Binding a histidine kinase domain with a nanobody: worked problems

Target, a signal transduction histidine kinase from Thiohalobacter (possibly one domain of it): MNRPSTNTAVTAEHPHRDVLEAALMYLMTRYTQKPCPGLARGIMHHLQMLLAHPDLADSPVDRSAYESLLNDWGLIAFEHNCPVHAAGAAGQSMH
Starting binder, a nanobody, with each chain numbered sequentially as shown: QVQLQESGGGLVQPGGSLRLSCAASGTIFSRSFLGWYRQAPGKERELVASILPDGLASYAESVEGRFTISRDNVKNTLYLQMNSLKPEDTAMYYCRDWRTKSWGQGTQVTVSS

Backbone model:
């Protein structure tokens, strides 16, 4: 399990599925520590890459899970109208 | 209530090009995350390209460098420019809006010598 910061010949032209999944989990953890739209967009980008990954061709359950995550994180990343998550607290919109 | 309509498919020789279009109605297009899928006979539908509301695109390895996804938020249209087409690109191509979970009806692309 190699962290690819060694930098010359890039394995990044098509990262392994495991690398993408590890990065996804890391970014989700970072988001819980400090919510940030940039982190949410990065999460979506990794989900985009996972959904297009050839290793998911035979994994319909995994594809379905990642599609659900894409939808959920897309609402977080690009829906800036925060729904009322504290009912009755009108005007407490976040950003 | 979202309606997606693909067009631009057809028969083309290997090495040729096509531009697919997906016209959307009944949605807030500028906030949609959109993609192109394809399904060859006897195969499962596979994601070919996707584009986020901010324009960030991702591609399947098999089409990277040959296909370009783009969106026009004024015309509410998603595009797929397909260059250097190969026989293995033969499939029914579908657009999808993940925000609404909508599919189009598909447009056939056939690459044959």
């Amino acid at each position: 399990m190699n962290r690819p910061s060694t930098n010359t010949a890039v394995t990044a032209e098509h990262p392994h599925r495991d690398v993408l999944e590890a990065a996804l989990m890391y970014l989700m953890t970072r988001y819980t520590q400090k919510p940030c739209p940039g982190l949410a967009r990065g999460i979506m980008h990794h989900l985009q890459m996972l959904l297009a990954h050839p290793d998911l061709a035979d994994s319909p359950v995994d594809r379905s899970a990642y599609e659900s995550l894409l939808n959920d994180w897309g609402l977080i990343a690009f829906e800036h109208n925060c729904p009322v998550h504290a009912a009755g607290a009108a005007g407490q919109s976040m950003h | 209530q979202v309606q997606l309509q693909e067009s631009g498919g057809g028969l083309v020789q290997p090495g040729g090009s096509l531009r697919l279009s997906c016209a959307a109605s009944g949605t807030i297009f500028s906030r949609s995350f959109l993609g192109w899928y394809r399904q060859a006979p006897g195969k499962e539908r596979e994601l070919v390209a996707s584009i986020l509301p901010d324009g960030l695109a991702s591609y399947a390895e098999s089409v990277e460098g040959r296909f370009t996804i783009s969106r026009d938020n004024v015309k509410n249209t998603l595009y797929l420019q397909m260059n250097s087409l190969k026989p293995e690109d033969t499939a029914m191509y579908y657009c999808r809006d993940w925000r609404t979970k909508s599919w189009g009806q598909g447009t056939q692309v056939t690459v044959s010598s």

Structures and outcomes here are computed, not measured: each call on binding rests on how a structure prediction model scored the interface.

1. Problem: The parent sequence, meaning the best design so far, is the starting binder. D54 sits in its CDR2. Label the D54G variant as gain, loss, or neutral with respect to predicted binding.
Solution: Loss, and a large one. In the parent, the binder's D54 packs against the target's F78. With glycine there, the model no longer settles on a dependable placement for the binder. Glycine has no side chain to offer F78, which may be part of the reason. The parent stays as it was.

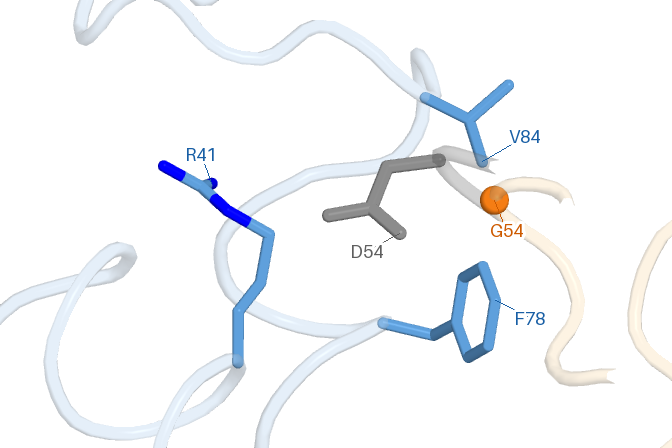
Close-up of D54G near the target's R41, F78 and V84, with the old side chain in gray, the new one in orange and the target's residues in blue. The close-ups each come from a single predicted structure, whose polar contacts are dashed; the description keeps to bonds found in a majority of the models.

2. Problem: Take F33V + S50R, one substitution in CDR1 and one in CDR2. Does the pair cost us anything in predicted binding to the target?
Solution: Yes, a great deal of binding is predicted to be lost. The binder's F33 lies against the target's M44, L70, N71 and G74, while S50 hydrogen-bonds to the target's Q48 through both backbone and side chain. In the variant neither contact can be read with confidence. Valine is smaller than phenylalanine, and arginine is far bulkier than serine, so either change could hurt; the pair doesn't say which does. The parent sequence is unchanged.

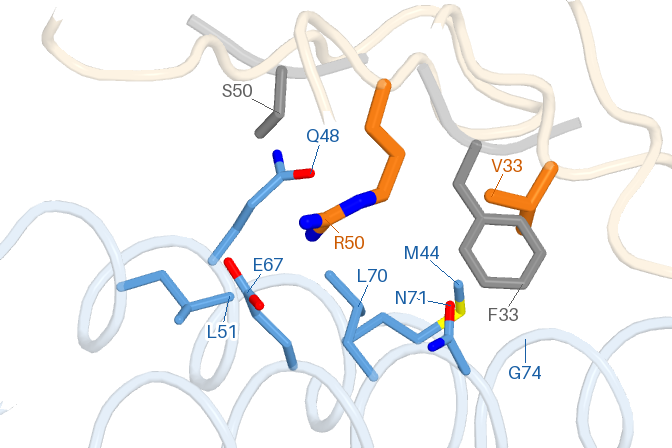
Close-up of F33V and S50R near the target's M44, Q48, L51, E67, L70, N71 and G74.

3. Problem: Y59 is at the end of CDR2. Say whether Y59R raises predicted binding.
Solution: It does, by a clear margin. The binder's Y59 only grazes the target's A52, and R59 does little more, brushing H14 and A52. The notable changes are elsewhere: the binder's D54 now forms a salt bridge with the target's R41, and E64 rests against H14. The new charge pair may contribute to the gain, though R59's own contacts don't explain it. Y59R is carried forward into the parent sequence.

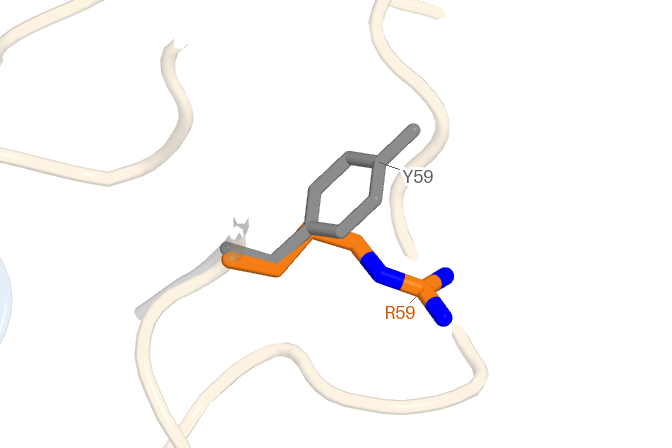
Close-up of Y59R, where no target residue is close enough to be drawn.

4. Problem: L52F + K101H changes one CDR2 residue and one CDR3 residue. Would this variant be predicted to bind the target better or worse than the parent sequence?
Solution: Much worse than the parent. The binder's F52 keeps M44 and Q48 of the target and adds H45 and L70, but gives up F78. H101 gains a hydrogen bond to N71, which K101 had only skimmed, and W98 picks up E67. Against that, F33 loses N71 and D54 loses its salt bridge with R41. That lost charge pair may outweigh the new contacts, but the two substitutions can't be separated here. Neither is kept.

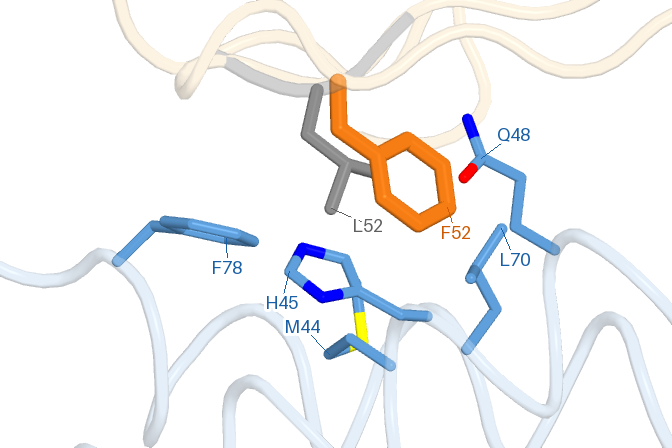
Close-up of L52F near the target's M44, H45, Q48, L70 and F78.

5. Problem: Return to position 33 in CDR1, where the parent sequence has phenylalanine. How would predicted binding shift if the binder took on F33Q?
Solution: It would probably strengthen, and clearly so. Q33 still packs against the target's M44 and L70 but lets go of N71 and G74. Elsewhere, the binder's W98 reaches E67, while E64 drops H14. With contacts both won and lost, the interface doesn't plainly explain the gain. It does suggest that a large aromatic side chain isn't required at 33. F33Q joins Y59R in the parent sequence.

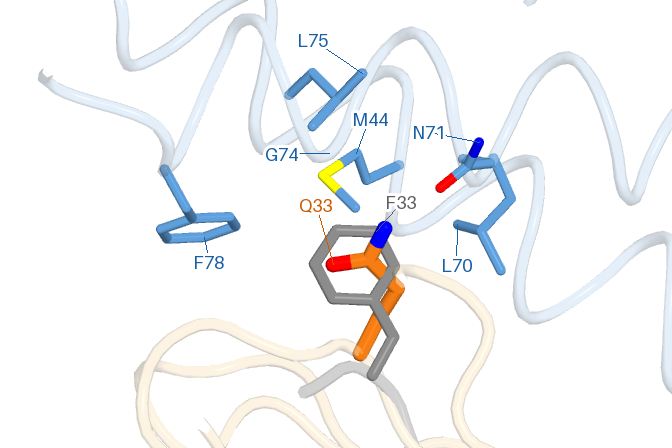
Close-up of F33Q near the target's M44, L70, N71, G74, L75 and F78.

6. Problem: S58V + R59Y alters two neighbors in CDR2, the second returning to the starting residue. Label the variant as gain, loss, or neutral with respect to predicted binding.
Solution: Loss, of a plain rather than drastic size. The binder's S58 packs on the target's Q48; V58 does too, and adds M49. Y59 keeps the light touch on A52 but no longer reaches H14. Giving up the positive charge at 59 may matter, since gaining it came with an improvement, but this pair leaves the blame open. The parent sequence stands.

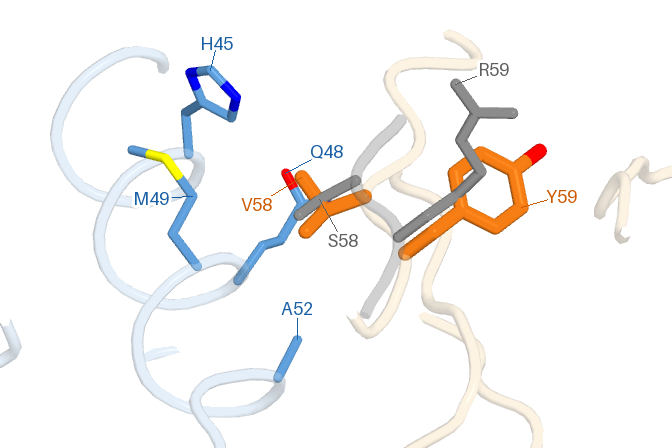
Close-up of S58V and R59Y near the target's H45, Q48, M49 and A52.

7. Problem: Now L52F is made alone, in CDR2. Does it cost us anything in predicted binding?
Solution: Yes, a large share of binding is predicted to go. The parent's L52 packs on the target's M44 and Q48, and with F52 the model finds no placement it trusts. A flat aromatic ring is bulkier than leucine and may not fit the same space. In this background, then, L52F is enough to do the damage without any change at K101. It is not adopted.

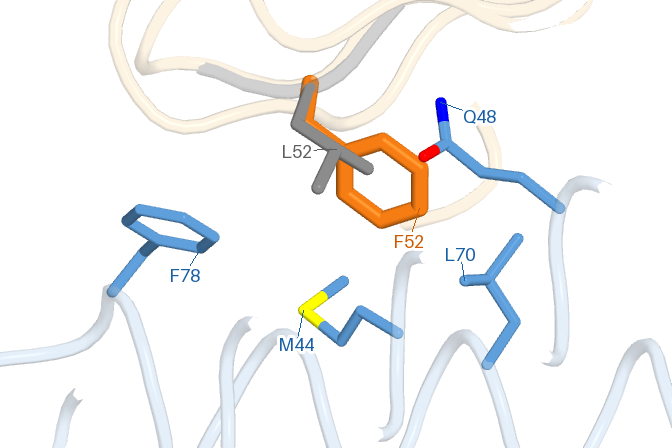
Close-up of L52F near the target's M44, Q48, L70 and F78, with the variant laid onto the earlier design's pose.

8. Problem: S50A + L52W makes two changes in CDR2. Say whether the variant raises predicted binding.
Solution: It doesn't; it lowers it sharply. The binder's S50 had a hydrogen bond to the target's Q48; A50 instead packs on F78. W52 holds M44, leaves Q48, and meets G74, A77 and F78, with the whole binder sitting differently. Alanine's side chain can't hydrogen-bond, so losing the link to Q48 is one likely factor, but the tryptophan changes at the same time. The parent sequence remains.

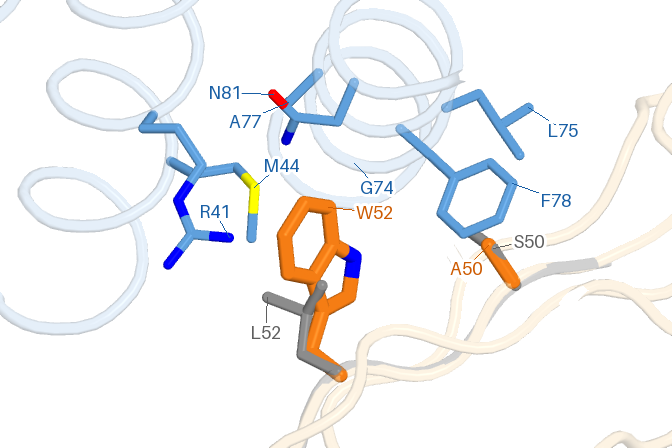
Close-up of L52W and S50A near the target's R41, M44, G74, L75, A77, F78 and N81, with the old binder laid onto the new pose.

9. Problem: S58V is tested by itself in CDR2. Would this variant be predicted to bind better or worse than the parent sequence?
Solution: Worse than the parent, by a plain margin. V58 again packs on the target's Q48 and adds M49, yet the binder's Q33 loses L70 and W98 loses E67. Serine's small, polar side chain may simply suit the space beside polar Q48 better than greasy valine. S58V is therefore enough for a loss without R59Y. S58 stays.

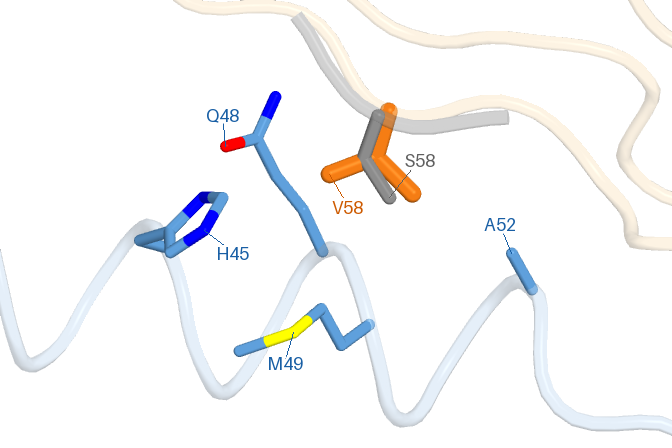
Close-up of S58V near the target's H45, Q48, M49 and A52.

10. Problem: I28R + D54F pairs a CDR1 substitution with one in CDR2. How would predicted binding shift if the binder took on both?
Solution: It would likely weaken, and severely. The binder's I28 has no steady contact with the target, whereas D54 packs on R41 and F78 and forms a salt bridge with R41. In the variant, neither new residue has a reliable position. Phenylalanine carries no charge to pair with R41, a probable handicap, though I28R hasn't been ruled out. Both are dropped.

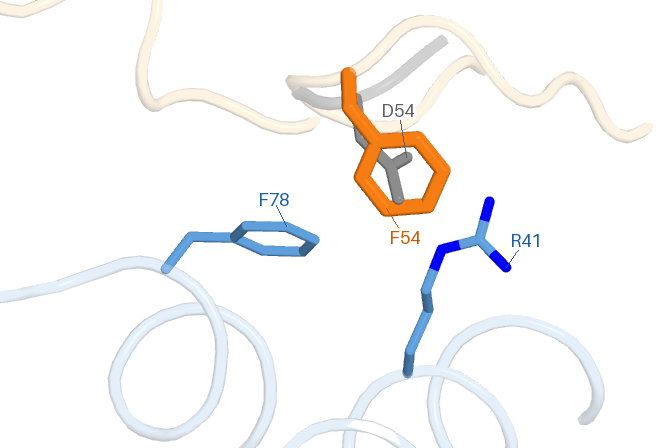
Close-up of D54F near the target's R41 and F78, with the variant laid onto the earlier design's pose.

11. Problem: L52M + L56H changes two leucines of CDR2. Label the variant as gain, loss, or neutral with respect to predicted binding.
Solution: Loss, again a large one. The binder's M52 keeps the target's M44 and Q48 and adds L70. H56 keeps H45 and its backbone hydrogen bond to Q48, and adds a side-chain bond to Q48, but leaves R41. Meanwhile D54 trades its salt bridge with R41 for a hydrogen bond to H45, and Q33 loses M44. The broken charge pair may be what costs most; the two substitutions can't be told apart. The parent sequence is kept.

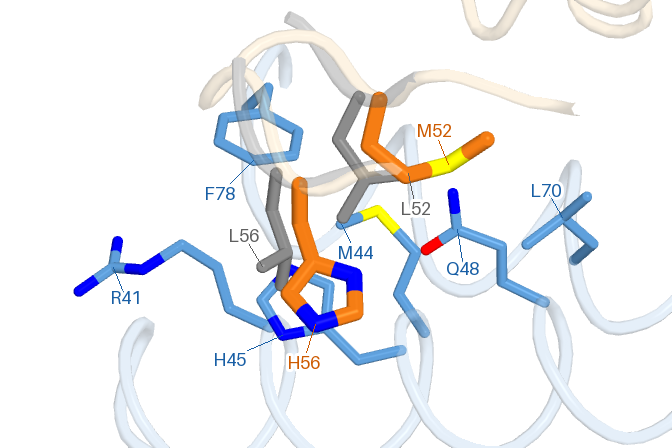
Close-up of L52M and L56H near the target's R41, M44, H45, Q48, L70 and F78.

12. Problem: R31 lies in CDR1. Does R31W cost us anything in predicted binding to the target?
Solution: Yes, predicted binding falls steeply. R31's side chain hydrogen-bonds to the backbone of the target's F78; W31 packs on F78 instead, and the binder shifts. L52 gains L70, but E44 loses its salt bridge with R63, L47 loses A52, and D54 no longer packs on R41. Swapping a charged, polar side chain for a large aromatic one may be what displaces the binder. R31 stays.

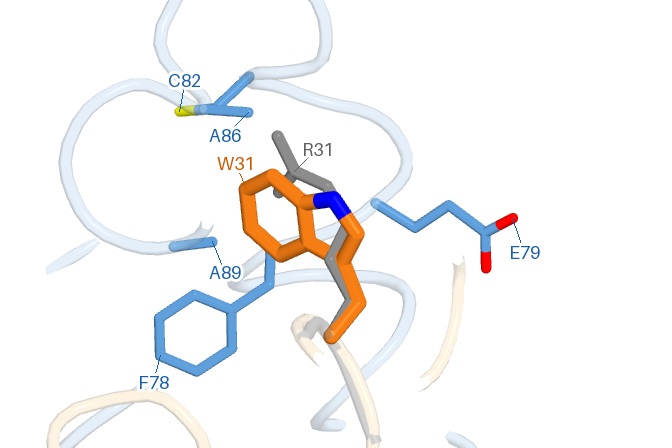
Close-up of R31W near the target's F78, E79, C82, A86 and A89, with the old binder laid onto the new pose.

13. Problem: D54E keeps the negative charge in CDR2 and lengthens the side chain. Say whether it raises predicted binding.
Solution: It doesn't; it lowers it by a large amount. The parent's D54 packs on the target's R41 and F78 and has a salt bridge with R41. With E54 the model can't place the binder with confidence. Since the charge is the same, the extra length is the likely trouble: a negative charge alone doesn't seem to be enough here. D54 is retained.

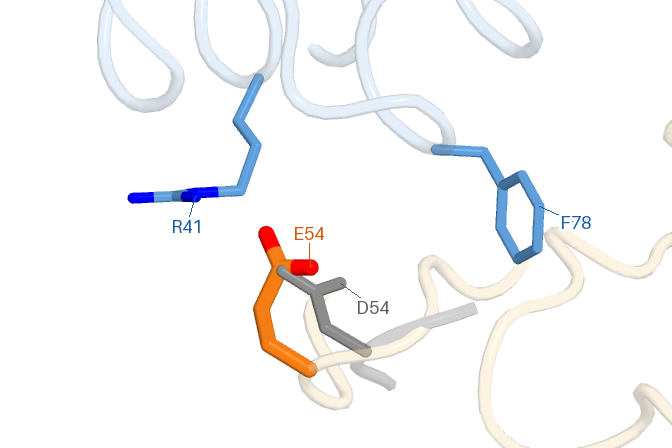
Close-up of D54E near the target's R41 and F78.

14. Problem: L52V trims a greasy side chain in CDR2. Would the variant be predicted to bind better or worse than the parent sequence?
Solution: Far worse than the parent. L52 packs on the target's M44 and Q48, and V52 leaves the model without a pose to rely on. Valine is just as greasy but shorter, so it may not fill the space leucine does. The substitution is set aside.

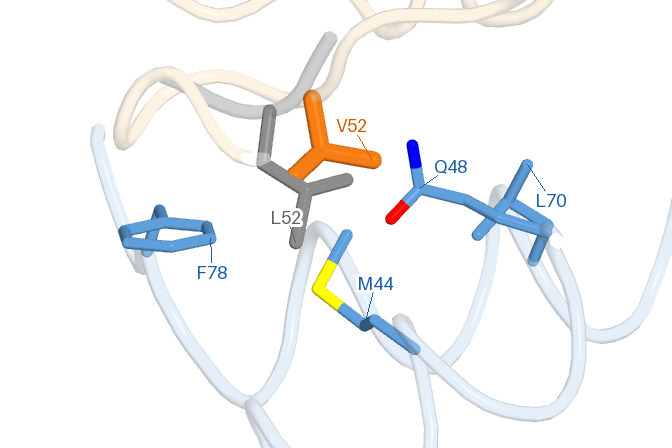
Close-up of L52V near the target's M44, Q48, L70 and F78.

15. Problem: D54L + R59Y changes two CDR2 positions. How would predicted binding shift if the binder took on both?
Solution: It would likely weaken, by a wide margin. D54's contacts with the target's R41 and F78, salt bridge included, give way to an uncertain placement, as do R59's slight touches on H14 and A52. Leucine is close to aspartate in size but uncharged, so it can't pair with R41. That may weigh heavily, though R59Y could add to the harm. The parent sequence holds.

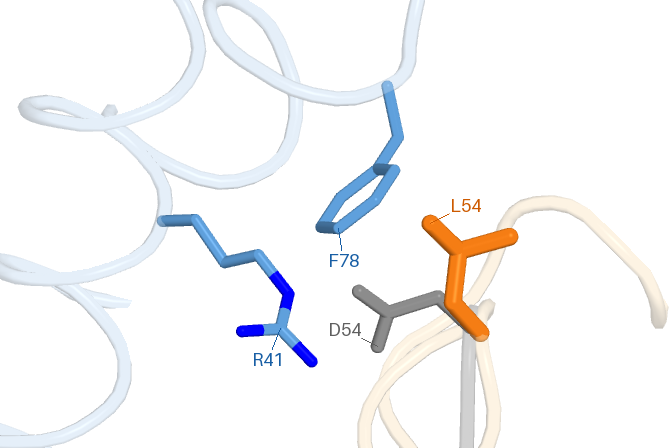
Close-up of D54L near the target's R41 and F78, with the variant laid onto the earlier design's pose.

16. Problem: S50D + L56I makes two changes in CDR2. Label the variant as gain, loss, or neutral with respect to predicted binding.
Solution: Loss, and a heavy one. The binder's S50 hydrogen-bonds to the target's Q48; L56 packs on R41 and H45 and bonds to Q48 through its backbone. None of this can be traced confidently in the variant. Aspartate brings a charge where a small neutral side chain had sat, which may be unwelcome, but L56I may share the blame. Neither substitution is kept.

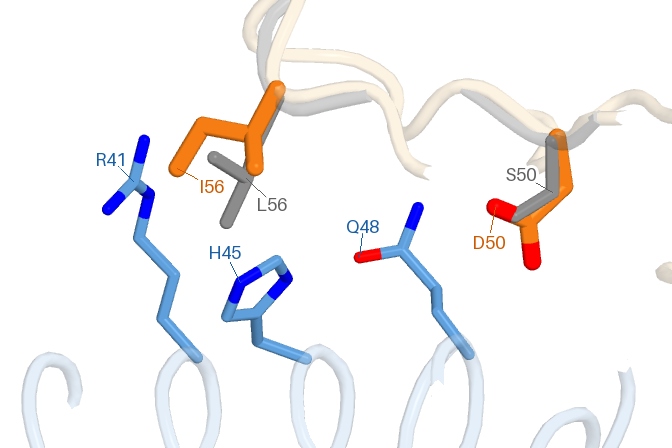
Close-up of L56I and S50D near the target's R41, H45 and Q48, with the variant laid onto the earlier design's pose.

17. Problem: D54I + R99D spans CDR2 and CDR3. Does the pair cost us anything in predicted binding?
Solution: Yes, most severely. The parent has two salt bridges at these positions: the binder's D54 with the target's R41, and R99 with E79. Isoleucine is uncharged, and aspartate would set a negative charge near E79's own. Either could unsettle the interface, and the model gives no trustworthy pose to decide between them. The parent sequence is unaltered.

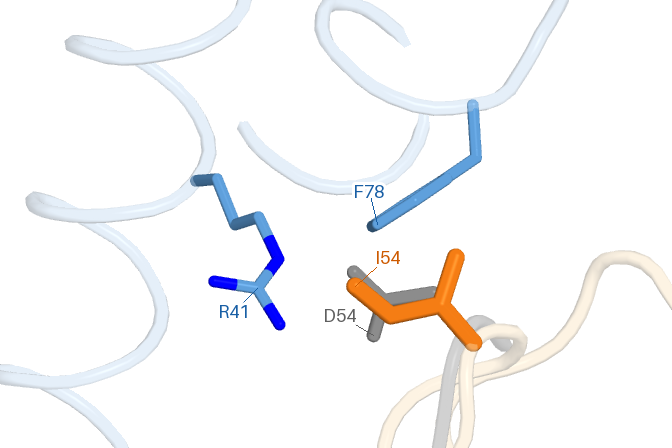
Close-up of D54I near the target's R41 and F78, with the variant laid onto the earlier design's pose.

18. Problem: I28D + W98F combines a CDR1 substitution with one in CDR3. Say whether the variant raises predicted binding.
Solution: It does, clearly. Position 28 has no steady contact with the target before or after. F98 packs on the target's E67 and L70, just as W98 did, so a smaller aromatic ring seems able to do the same job. The contacts don't explain the gain, and neither substitution can be credited alone. Both enter the parent sequence.

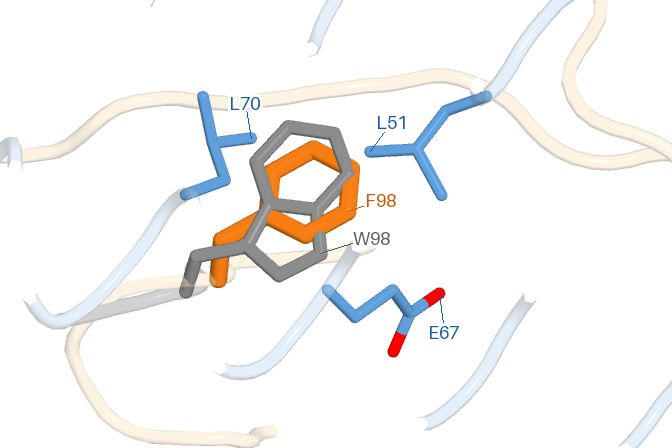
Close-up of W98F near the target's L51, E67 and L70.

This last variant is the best design overall, predicted to bind far better than the starting binder. It carries I28D, F33Q, Y59R and W98F: QVQLQESGGGLVQPGGSLRLSCAASGTDFSRSQLGWYRQAPGKERELVASILPDGLASRAESVEGRFTISRDNVKNTLYLQMNSLKPEDTAMYYCRDFRTKSWGQGTQVTVSS

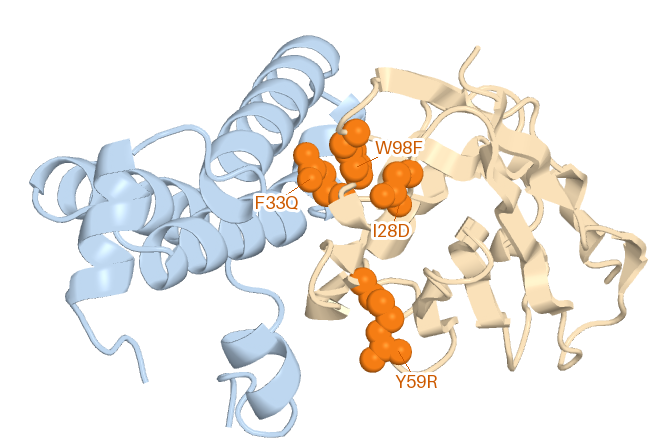
The whole final complex, with the target in pale blue, the binder in pale orange, and the side chains that differ from the start as orange spheres.

What this target wants from a binder

The predictions favor a CDR2 left largely intact. At 54 they favor aspartate, which packs on the target's R41 and F78 and pairs with R41's charge. Glycine and glutamate each fail alone, and phenylalanine, leucine and isoleucine fail in pairs, so both charge and length appear to matter.

At 52 they favor leucine against M44 and Q48. Phenylalanine and valine each fail alone; tryptophan and methionine fail only in company, so the case against them is weaker. Small, polar serine is favored near Q48 at both 50 and 58. Valine at 58 is a loss by itself, whereas every change at 50 came with another. L56 is also best left alone, with the same doubt.

Around the edges, arginine is favored at 31, where tryptophan is costly, and at 59, where it brought a gain despite slight contacts. In the final model R31 forms a salt bridge with the target's E79, and R96 forms one with E67, so positive charge suits this acidic side. Glutamine works at 33, and an aromatic residue at 98 covers E67 and L70, with phenylalanine a good choice so far as its pairing with I28D can show.

What the predictions advise against is replacing D54, resizing L52, or putting greasy bulk at 58. They also warn that new contacts don't guarantee a gain: several losing variants made some while losing others elsewhere.